Interviewer: The target is a UDP-glycosyltransferases domain-containing protein from Phaseoleae, possibly just one domain of it.

Target sequence: MEQRSLHVVALPFPAEGHIKPMFNLAKLLRHKGHKITFVNTQHAHNRLQQSTDLPSFDTGFRFTFVADGLPHDVPPNNFSVILSSTSRSKVAEEFLEMLRSFVENPSQWGPPSCVVVDGMMSTIAMDAAEELGVPVIVFRTYSATATWVTIHVSKVIQEGVMKMQDPG

Starting minibinder sequence: MTEKEKYIEQLEEFIEELAKGGDEKYLERFQVVYDELKKATDPKDRYFLITVGNELILIYKASRQ

Structure prediction before any mutation:
Amino acid sequence: MEQRSLHVVALPFPAEGHIKPMFNLAKLLRHKGHKITFVNTQHAHNRLQQSTDLPSFDTGFRFTFVADGLPHDVPPNNFSVILSSTSRSKVAEEFLEMLRSFVENPSQWGPPSCVVVDGMMSTIAMDAAEELGVPVIVFRTYSATATWVTIHVSKVIQEGVMKMQDPG
Amino acid sequence: MTEKEKYIEQLEEFIEELAKGGDEKYLERFQVVYDELKKATDPKDRYFLITVGNELILIYKASRQ
């Protein structure tokens, strides 16, 4: 039985300690043959590009970002600034607009099959996905069962998303 | 008492216990959630902040194992 290639949109919480586990999950999903759009906030994206080996020559994995409404000189791991009413509202708005564009103008990877989101960002993803009919899988990066969650997310994407793609 | 007021009271008690235990790594983060939640008037903002607070509790509990 041949596995279907899915388009997965990954949304981490934009803080150190949350981005790396989500990135590792995204790499595992990519290894399984899925296409990955990895979404950071602007400031988190800039820091990732400066300090990490990004996948090279992988046409099935792309990074993108949403504006976060923060001044350019704000440290990317400042928890209070990330949670400010300005930043959280801007990120929510930008993510909805981004996901809408993926649904309405899909690339060669097709429309998003699902969003995999950090638990701390789950309401942003759920609000956007509910409006657009995209399934959401919540990923928690900090439990002793992180490996267990990783395995189950793979299975749910392959089985559950195929069921939810009917008429869509 | 509203659901927000109930949660804020529980969070305040939790923060006080953290301060007694000297868990300063997490104290600052919980304080931010508390401060933002007290300011929030929009139901979606409150839901988001409560979700973040609950996730932080899970992170804190996992770190103590």
């Amino acid at each position: 039985m041949e596995q279907r290639s899915l388009h997965v949109v990954a949304l981490p919480f934009p803080a150190e300690g949350h981005i790396k586990p989500m990135f590792n999950l995204a790499k595992l999903l990519r290894h399984k043959g899925h296409k990955i759009t990895f979404v950071n906030t602007q400031h988190a994206h800039n820091r990732l590009q400066q300090s990490t080996d990004l996948p090279s020559f992988d046409t099935g994995f792309r990074f993108t970002f949403v504006a976060d409404g923060l001044p350019h000189d704000v440290p990317p791991n400042n928890f209070s600034v990330i949670l400010s009413s300005t930043s959280r509202s801007k990120v929510a708005e930008e993510f909805l607009e981004m996901l809408r564009s993926f649904v309405e103008n899909p690339s060669q990877w097709g429309p998003p099959s699902c969003v995999v989101v950090d638990g701390m960002m789950s309401t942003i993803a759920m609000d956007a996905a509910e409006e657009l009919g995209v399934p959401v899988i919540v990923f928690r990066t900090y439990s002793a069962t992180a490996t267990w969650v990783t395995i189950h997310v793979s299975k749910v994407i392959q089985e559950g998303v195929m069921k939810m793609q009917d008429p869509g | 008492m509203t659901e927000k007021e109930k949660y804020i009271e529980q969070l305040e008690e939790f923060i006080e216990e953290l301060a007694k235990g000297g868990d300063e790594k997490y104290l600052e983060r919980f304080q931010v959630v508390y401060d933002e939640l007290k300011k929030a008037t929009d139901p979606k903002d409150r839901y988001f902040l409560i979700t973040v607070g609950n996730e932080l509790i899970l992170i804190y509990k996992a770190s103590r194992q």

Designer: All structures and binding effects here are computed predictions, not experimental measurements.

Interviewer: The first variant is R29M+A40L. Binder R29 rests against target F79, and A40, in a loop, grazes target R88. What do you predict for complex formation?

Designer: It is predicted to be strongly disfavoured, so the starting design remains the current lead. No reliable binding arrangement emerges, and I can't separate the effects of the two substitutions.

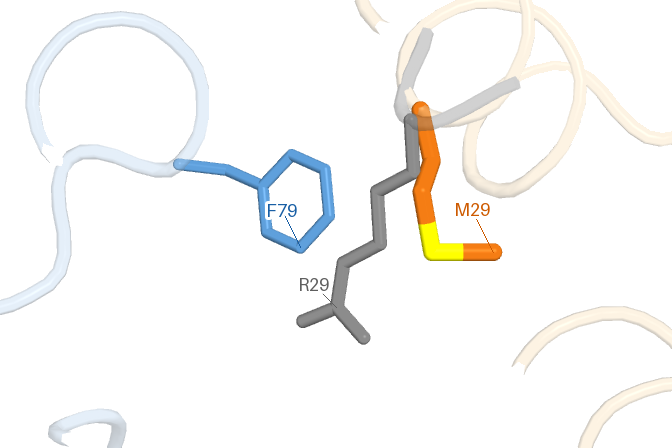
R29M beside target F79, with the old side chain in gray, the new one in orange and the target in blue. In every panel, a dashed line is a polar contact in that particular model; the discussion ignores those that don't recur across predictions.

Interviewer: In helix 3, binder E55 lies against target G119 and M120 and forms a salt bridge with R140. Binder L58 contacts target R140 and Y142. Does E55I+L58G improve, impair or maintain binding?

Designer: It likely maintains it, and the lead stays. Isoleucine still covers target G119 and M120, but the salt bridge goes and glycine makes no lasting contact. Elsewhere, binder K44 pairs with target D127 and binder D45 meets target S85, which may offset the losses.

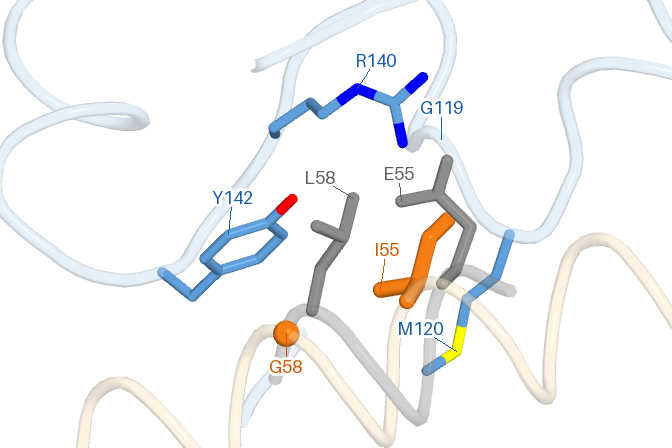
E55I+L58G with target G119, M120, R140 and Y142.

Interviewer: Binder E36, in helix 2, forms a salt bridge with target R88, while V52, in helix 3, sits against target L83 and M120. Does binding go down after E36S+V52W?

Designer: Yes, it is predicted to fall sharply, with no dependable pose, so neither is kept. Tryptophan may be too bulky for the valine's space, but this pair alone can't assign the blame.

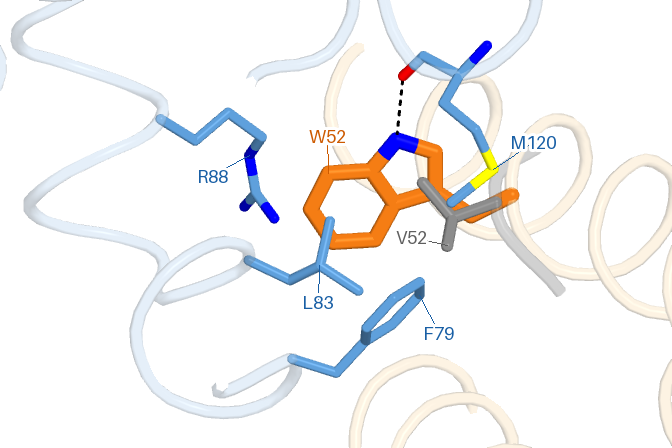
V52W with target F79, L83, R88 and M120.

Interviewer: What happens to complex formation with L58Y, replacing the leucine that touches target R140 and Y142?

Designer: It is predicted to be essentially unaffected, and leucine stays. Tyrosine keeps the contact with target Y142 but not R140. Together with the glycine variant, this suggests that position 58 is tolerant.

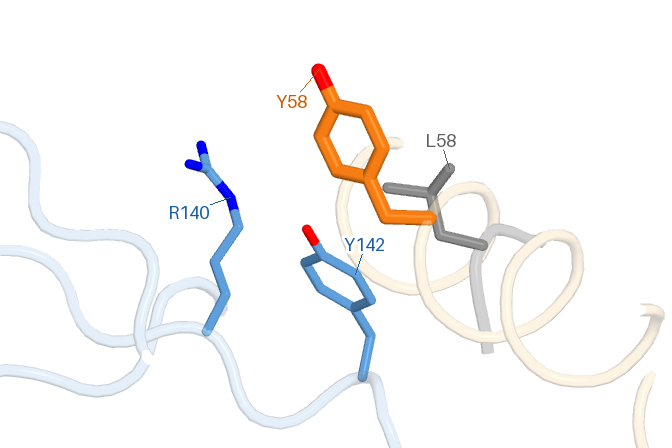
L58Y with target R140 and Y142.

Interviewer: E36N removes the charge that pairs with target R88. How would you estimate its effect on binding?

Designer: It likely improves it greatly, and this becomes the current lead. The pose shifts, leaving N36 lightly touching target S80 and L83. Binder D45 gains a hydrogen bond to target S85 and binder L49 meets target L83, while binder I59 slips off target Y142. A shorter, neutral side chain may let the helices settle into a fit worth more than the salt bridge.

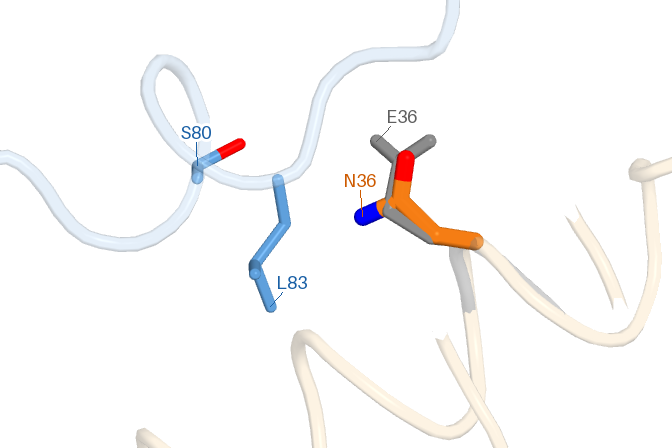
E36N with target S80 and L83.

Interviewer: Binder F48, in helix 3, nestles among target L83, R88 and I124. Does F48L lower binding?

Designer: Yes, the predicted drop is large, and no convincing complex forms. Leucine is hydrophobic too, but probably lacks the ring's reach and flat face for spanning those residues. Phenylalanine stays.

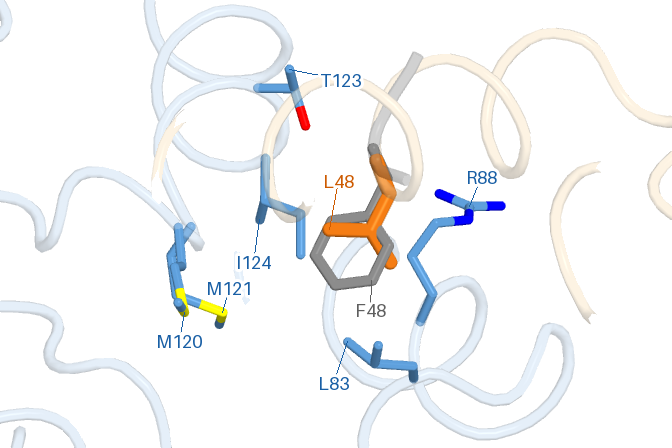
F48L with target L83, R88, I124 and their neighbours.

Interviewer: Neither binder E3, in helix 1, nor N54, in helix 3, has a steady contact with the target. What is your prediction for E3R+N54M?

Designer: Complex formation is predicted to be disfavoured, so the lead is unchanged. The new residues don't engage the target either, and contacts don't explain the decline.

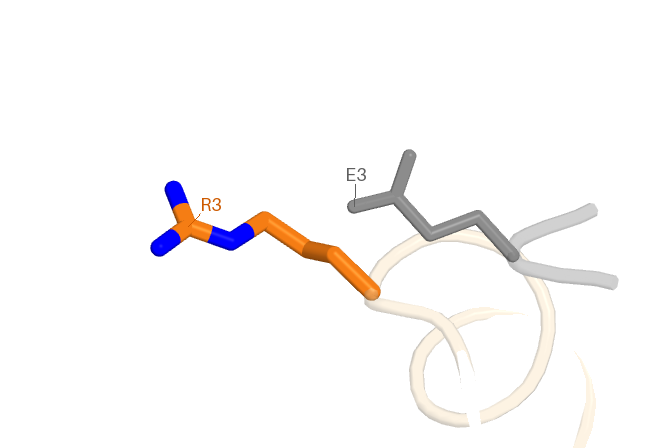
E3R, with no target residue near enough to be drawn.

Interviewer: Y7F+R29M changes a helix 1 tyrosine that makes no regular target contact and the arginine lying on target F79. Is binding improved, impaired or maintained?

Designer: Likely impaired, so both are dropped. F7 stays off the interface and M29 still meets target F79. Binder V33 also reaches that ring, and binder I59 returns to target Y142, so added contacts don't guarantee a gain. Both variants containing M29 fare worse, but neither isolates it.

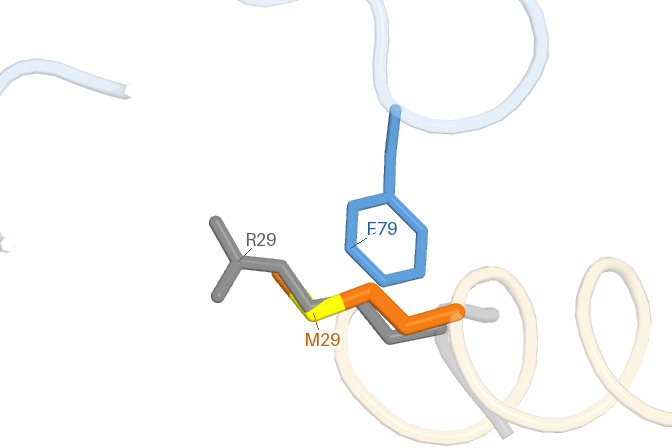
R29M with target F79.

Interviewer: Now R29F+I59E. Binder R29 lies on target F79, and I59, late in helix 3, only brushes target H18, M120, T141 and Y142. Does binding go down?

Designer: No, it is predicted to go up, and this pair enters the current lead. F29 sits against target F79, joined by binder V33. E59 hydrogen bonds to target H18 and leans on Y142. An aromatic partner for a ring and an acceptor for a histidine both make chemical sense, though either could account for the gain.

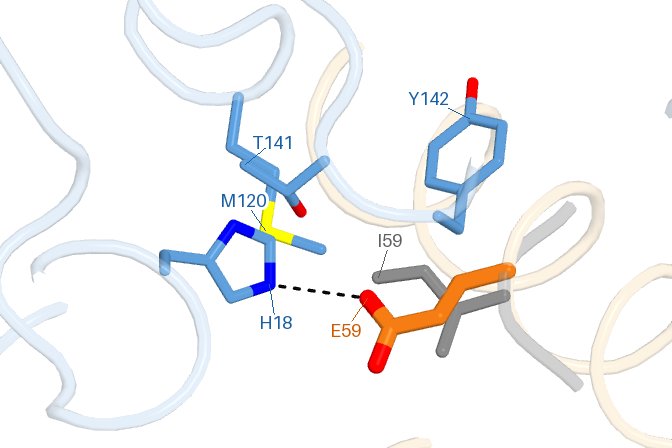
I59E with target H18, M120, T141 and Y142.

Interviewer: In this lead, binder E55 lies along target G119, M120 and R140, with a salt bridge to R140 and a hydrogen bond to Y142. How does E55T affect complex formation?

Designer: It is predicted to be heavily disfavoured, with no trustworthy pose, so glutamate stays. Threonine is probably too short for those polar partners. Isoleucine was tolerated alongside L58G in an earlier background, so charge may not be the whole story: threonine also offers less nonpolar surface to target M120.

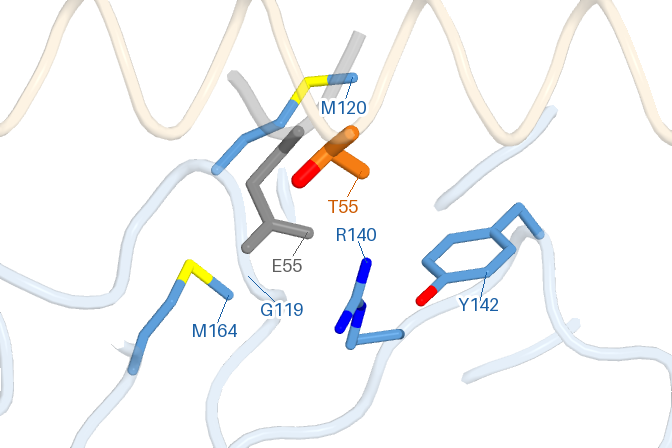
E55T with target G119, M120, R140, Y142 and M164.

Interviewer: Binder K44, near the start of helix 3, now forms a salt bridge with target D127. What is your estimate for K44Q?

Designer: It likely impairs binding severely and isn't kept. Glutamine only skims target R88 and D127. Losing the positive charge near that aspartate is a plausible cause in this design.

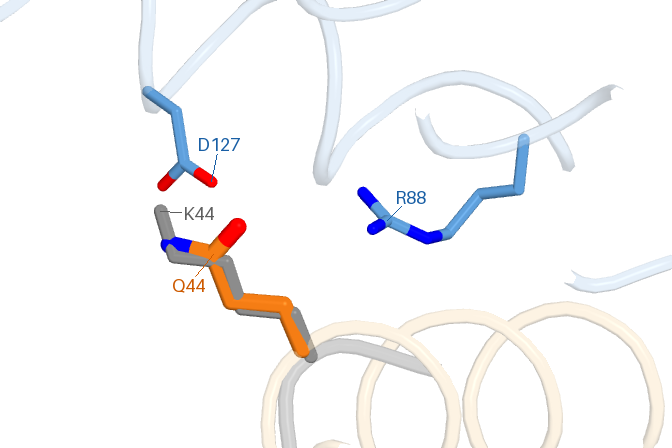
K44Q with target R88 and D127.

Interviewer: Its neighbour, binder D45, fits against target S85 and R88, with a hydrogen bond to the first and a salt bridge to the second. Is binding weaker after D45P?

Designer: Yes, it is predicted to be much weaker, and the binder finds no reliable placement. Proline can make neither polar interaction and may also distort the start of the helix. The lead keeps aspartate.

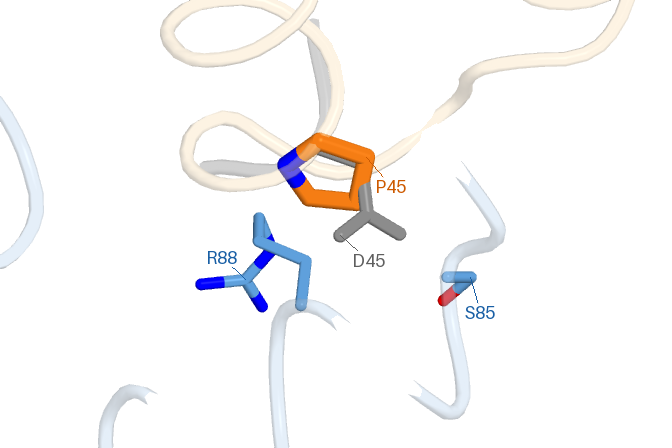
D45P with target S85 and R88.

Interviewer: Take E13A+Y47R. Binder E13, in helix 1, has no lasting target contact, and Y47, in helix 3, rests on target T123. What do you expect for complex formation?

Designer: It is predicted to be favoured, making this the current lead. A13 stays clear of the target, R47 lightly touches target T123 and D127, and binder K44 loses its salt bridge to D127. Arginine may take over supplying positive charge there, but the contacts are faint and E13A could contribute.

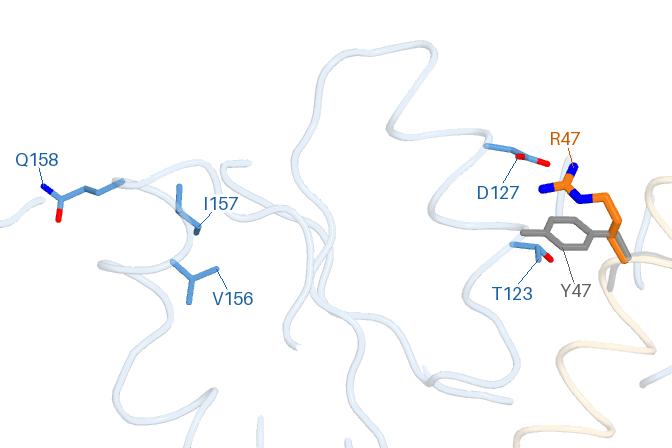
Y47R with target T123, D127, V156, I157 and Q158.

Interviewer: Binder V52 still sits against target L83 and M120. Does V52W alone improve, impair or maintain binding?

Designer: It likely impairs it badly, again leaving no credible pose, and valine stays. This time tryptophan is the only change, which supports the idea that this hydrophobic spot has little spare room.

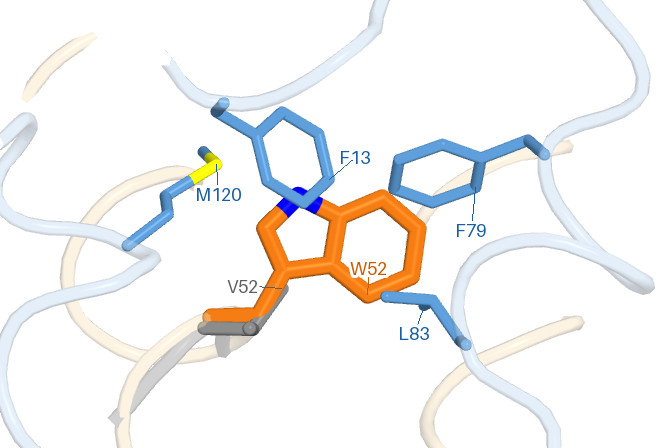
V52W with target F13, F79, L83 and M120.

Interviewer: D45H replaces the aspartate that hydrogen bonds to target S85 and pairs with target R88. Does binding go down?

Designer: No, it is predicted to stay about level, and the lead is unchanged. Histidine hydrogen bonds to the backbone of target L83 and S85 and lies against S84, S85 and R88. Its position loses the salt bridge to R88, as does binder D42 in the nearby loop. Set beside proline, this suggests that hydrogen bonding and fit matter more here than negative charge.

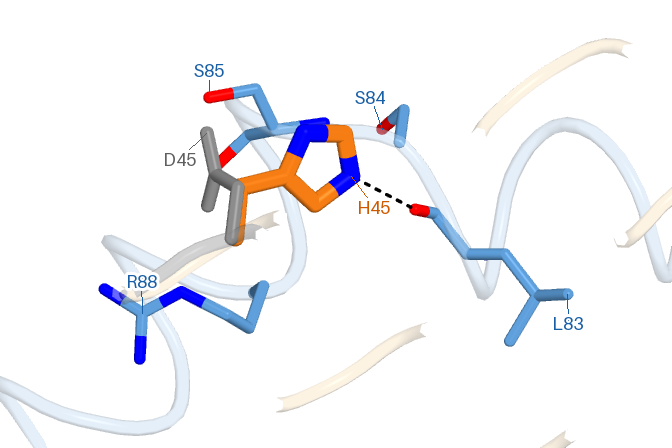
D45H with target L83, S84, S85 and R88.

Interviewer: What do you predict for F48I, at the ring that spans target L83, R88 and I124?

Designer: Complex formation is predicted to be strongly disfavoured, so F48 remains. Isoleucine touches target T123 and I124 but leaves L83 and R88. Binder V32 gains contact with target L83, and binder T51 hydrogen bonds to target T123. However, binder D42 parts from target R88, and binder D45 from target S85. As with leucine, a smaller aliphatic side chain seems unable to replace the ring.

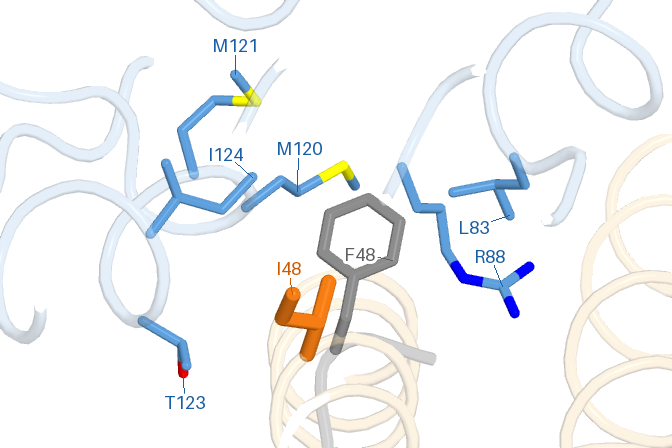
F48I with target L83, R88, T123, I124 and their neighbours.

Interviewer: By now binder K44 only grazes target R88. How do you estimate binding with K44I?

Designer: It is likely much impaired, and lysine stays. Isoleucine has no steady target contact. Binder L49 and L56 reach target R88 and F79 respectively, but binder D42 loses its salt bridge and D45 its hold on target S85. Since K44 had already left target D127, that bridge can't explain this loss. Lysine may help organize the nearby acidic residues, or suit the helix start better.

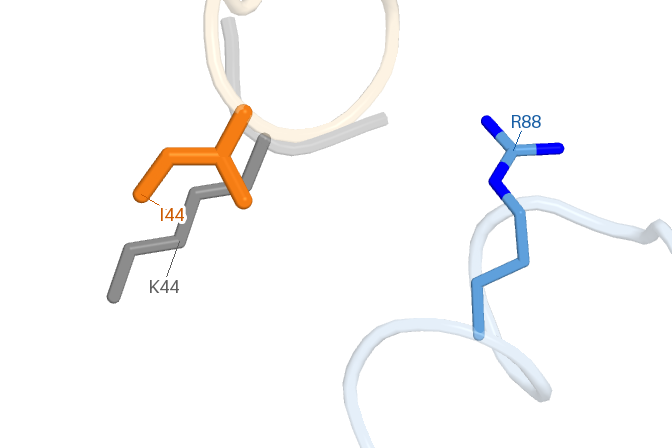
K44I with target R88.

Interviewer: Binder V32, in helix 2, lies against target F79 and S80. Does V32A reduce binding?

Designer: No, binding is predicted to rise, and this becomes the current lead. Alanine keeps both contacts, while binder F29 now reaches target F13, L83 and M120 as well. Trimming the side chain probably lets that ring settle deeper into the hydrophobic patch.

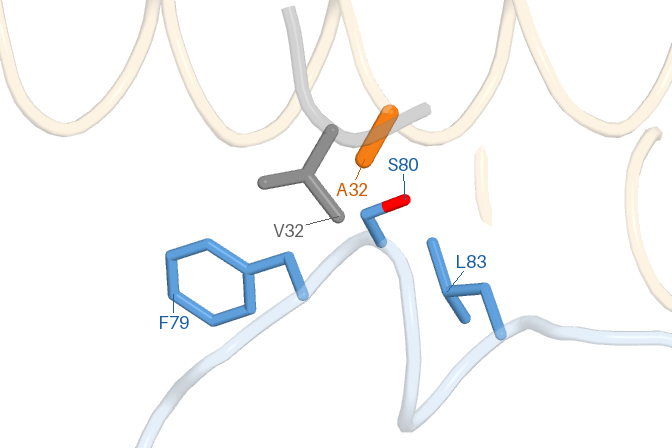
V32A with target F79, S80 and L83.

Interviewer: In Y7W+L56V, binder Y7 has no steady target contact and L56, in helix 3, rests on target M120. What is the outcome for complex formation?

Designer: It is predicted to be disfavoured, so neither is kept. W7 stays off the interface and V56 still touches target M120, but binder D42 loses its salt bridge with target R88. Valine's shorter reach or tryptophan's bulk within the binder could be responsible.

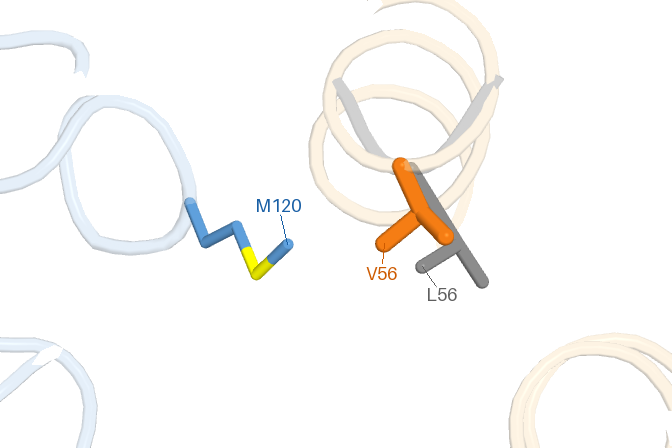
L56V with target M120.

Interviewer: Which design is best overall?

Designer: The one carrying E13A+R29F+V32A+E36N+Y47R+I59E. It is predicted to bind far better than the starting design, and its modelled interface is confident.

Final sequence: MTEKEKYIEQLEAFIEELAKGGDEKYLEFFQAVYDNLKKATDPKDRRFLITVGNELILEYKASRQ

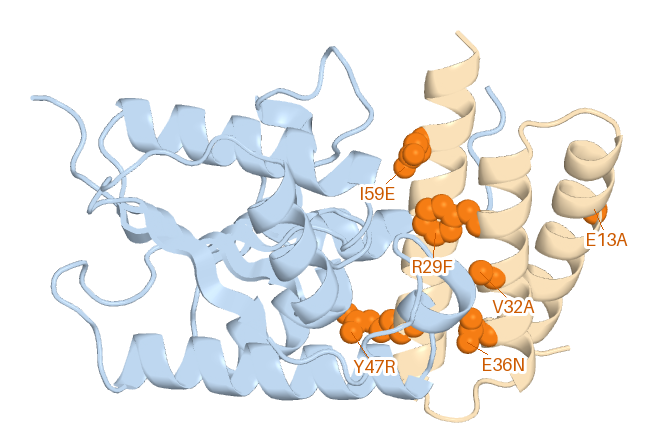
The final complex, with the target in pale blue, the binder in pale orange and the side chains that differ from the start as orange spheres.

Interviewer: What does this target want from a binder?

Designer: The predictions favour a closely fitted hydrophobic centre on helices 2 and 3. That means an aromatic ring at binder 48 against target L83, R88 and I124, and a compact side chain at 52 against L83 and M120. Binder L56 adds cover on M120. Alanine at 32 appears to make room for binder F29 among target F13, F79, L83 and M120.

Around that centre, they favour polar partners. In the final model, neutral N36 hydrogen bonds to the backbone of target S80. Binder D42 and D45 pair with target R88, and position 45 seems to need a hydrogen bond to target S85. Binder R47 now forms a salt bridge with target D127, and lies on T123 together with binder T51. At the other end, binder E55 engages target R140 and Y142, and binder E59 reaches target H18, although R47 and E59 were each introduced as part of a pair. Position 58 looks forgiving.

The predictions argue against leucine or isoleucine at 48, tryptophan at 52, proline at 45, threonine at 55 and a return to glutamate at 36. They also favour keeping lysine at 44, even where it hardly touches the target.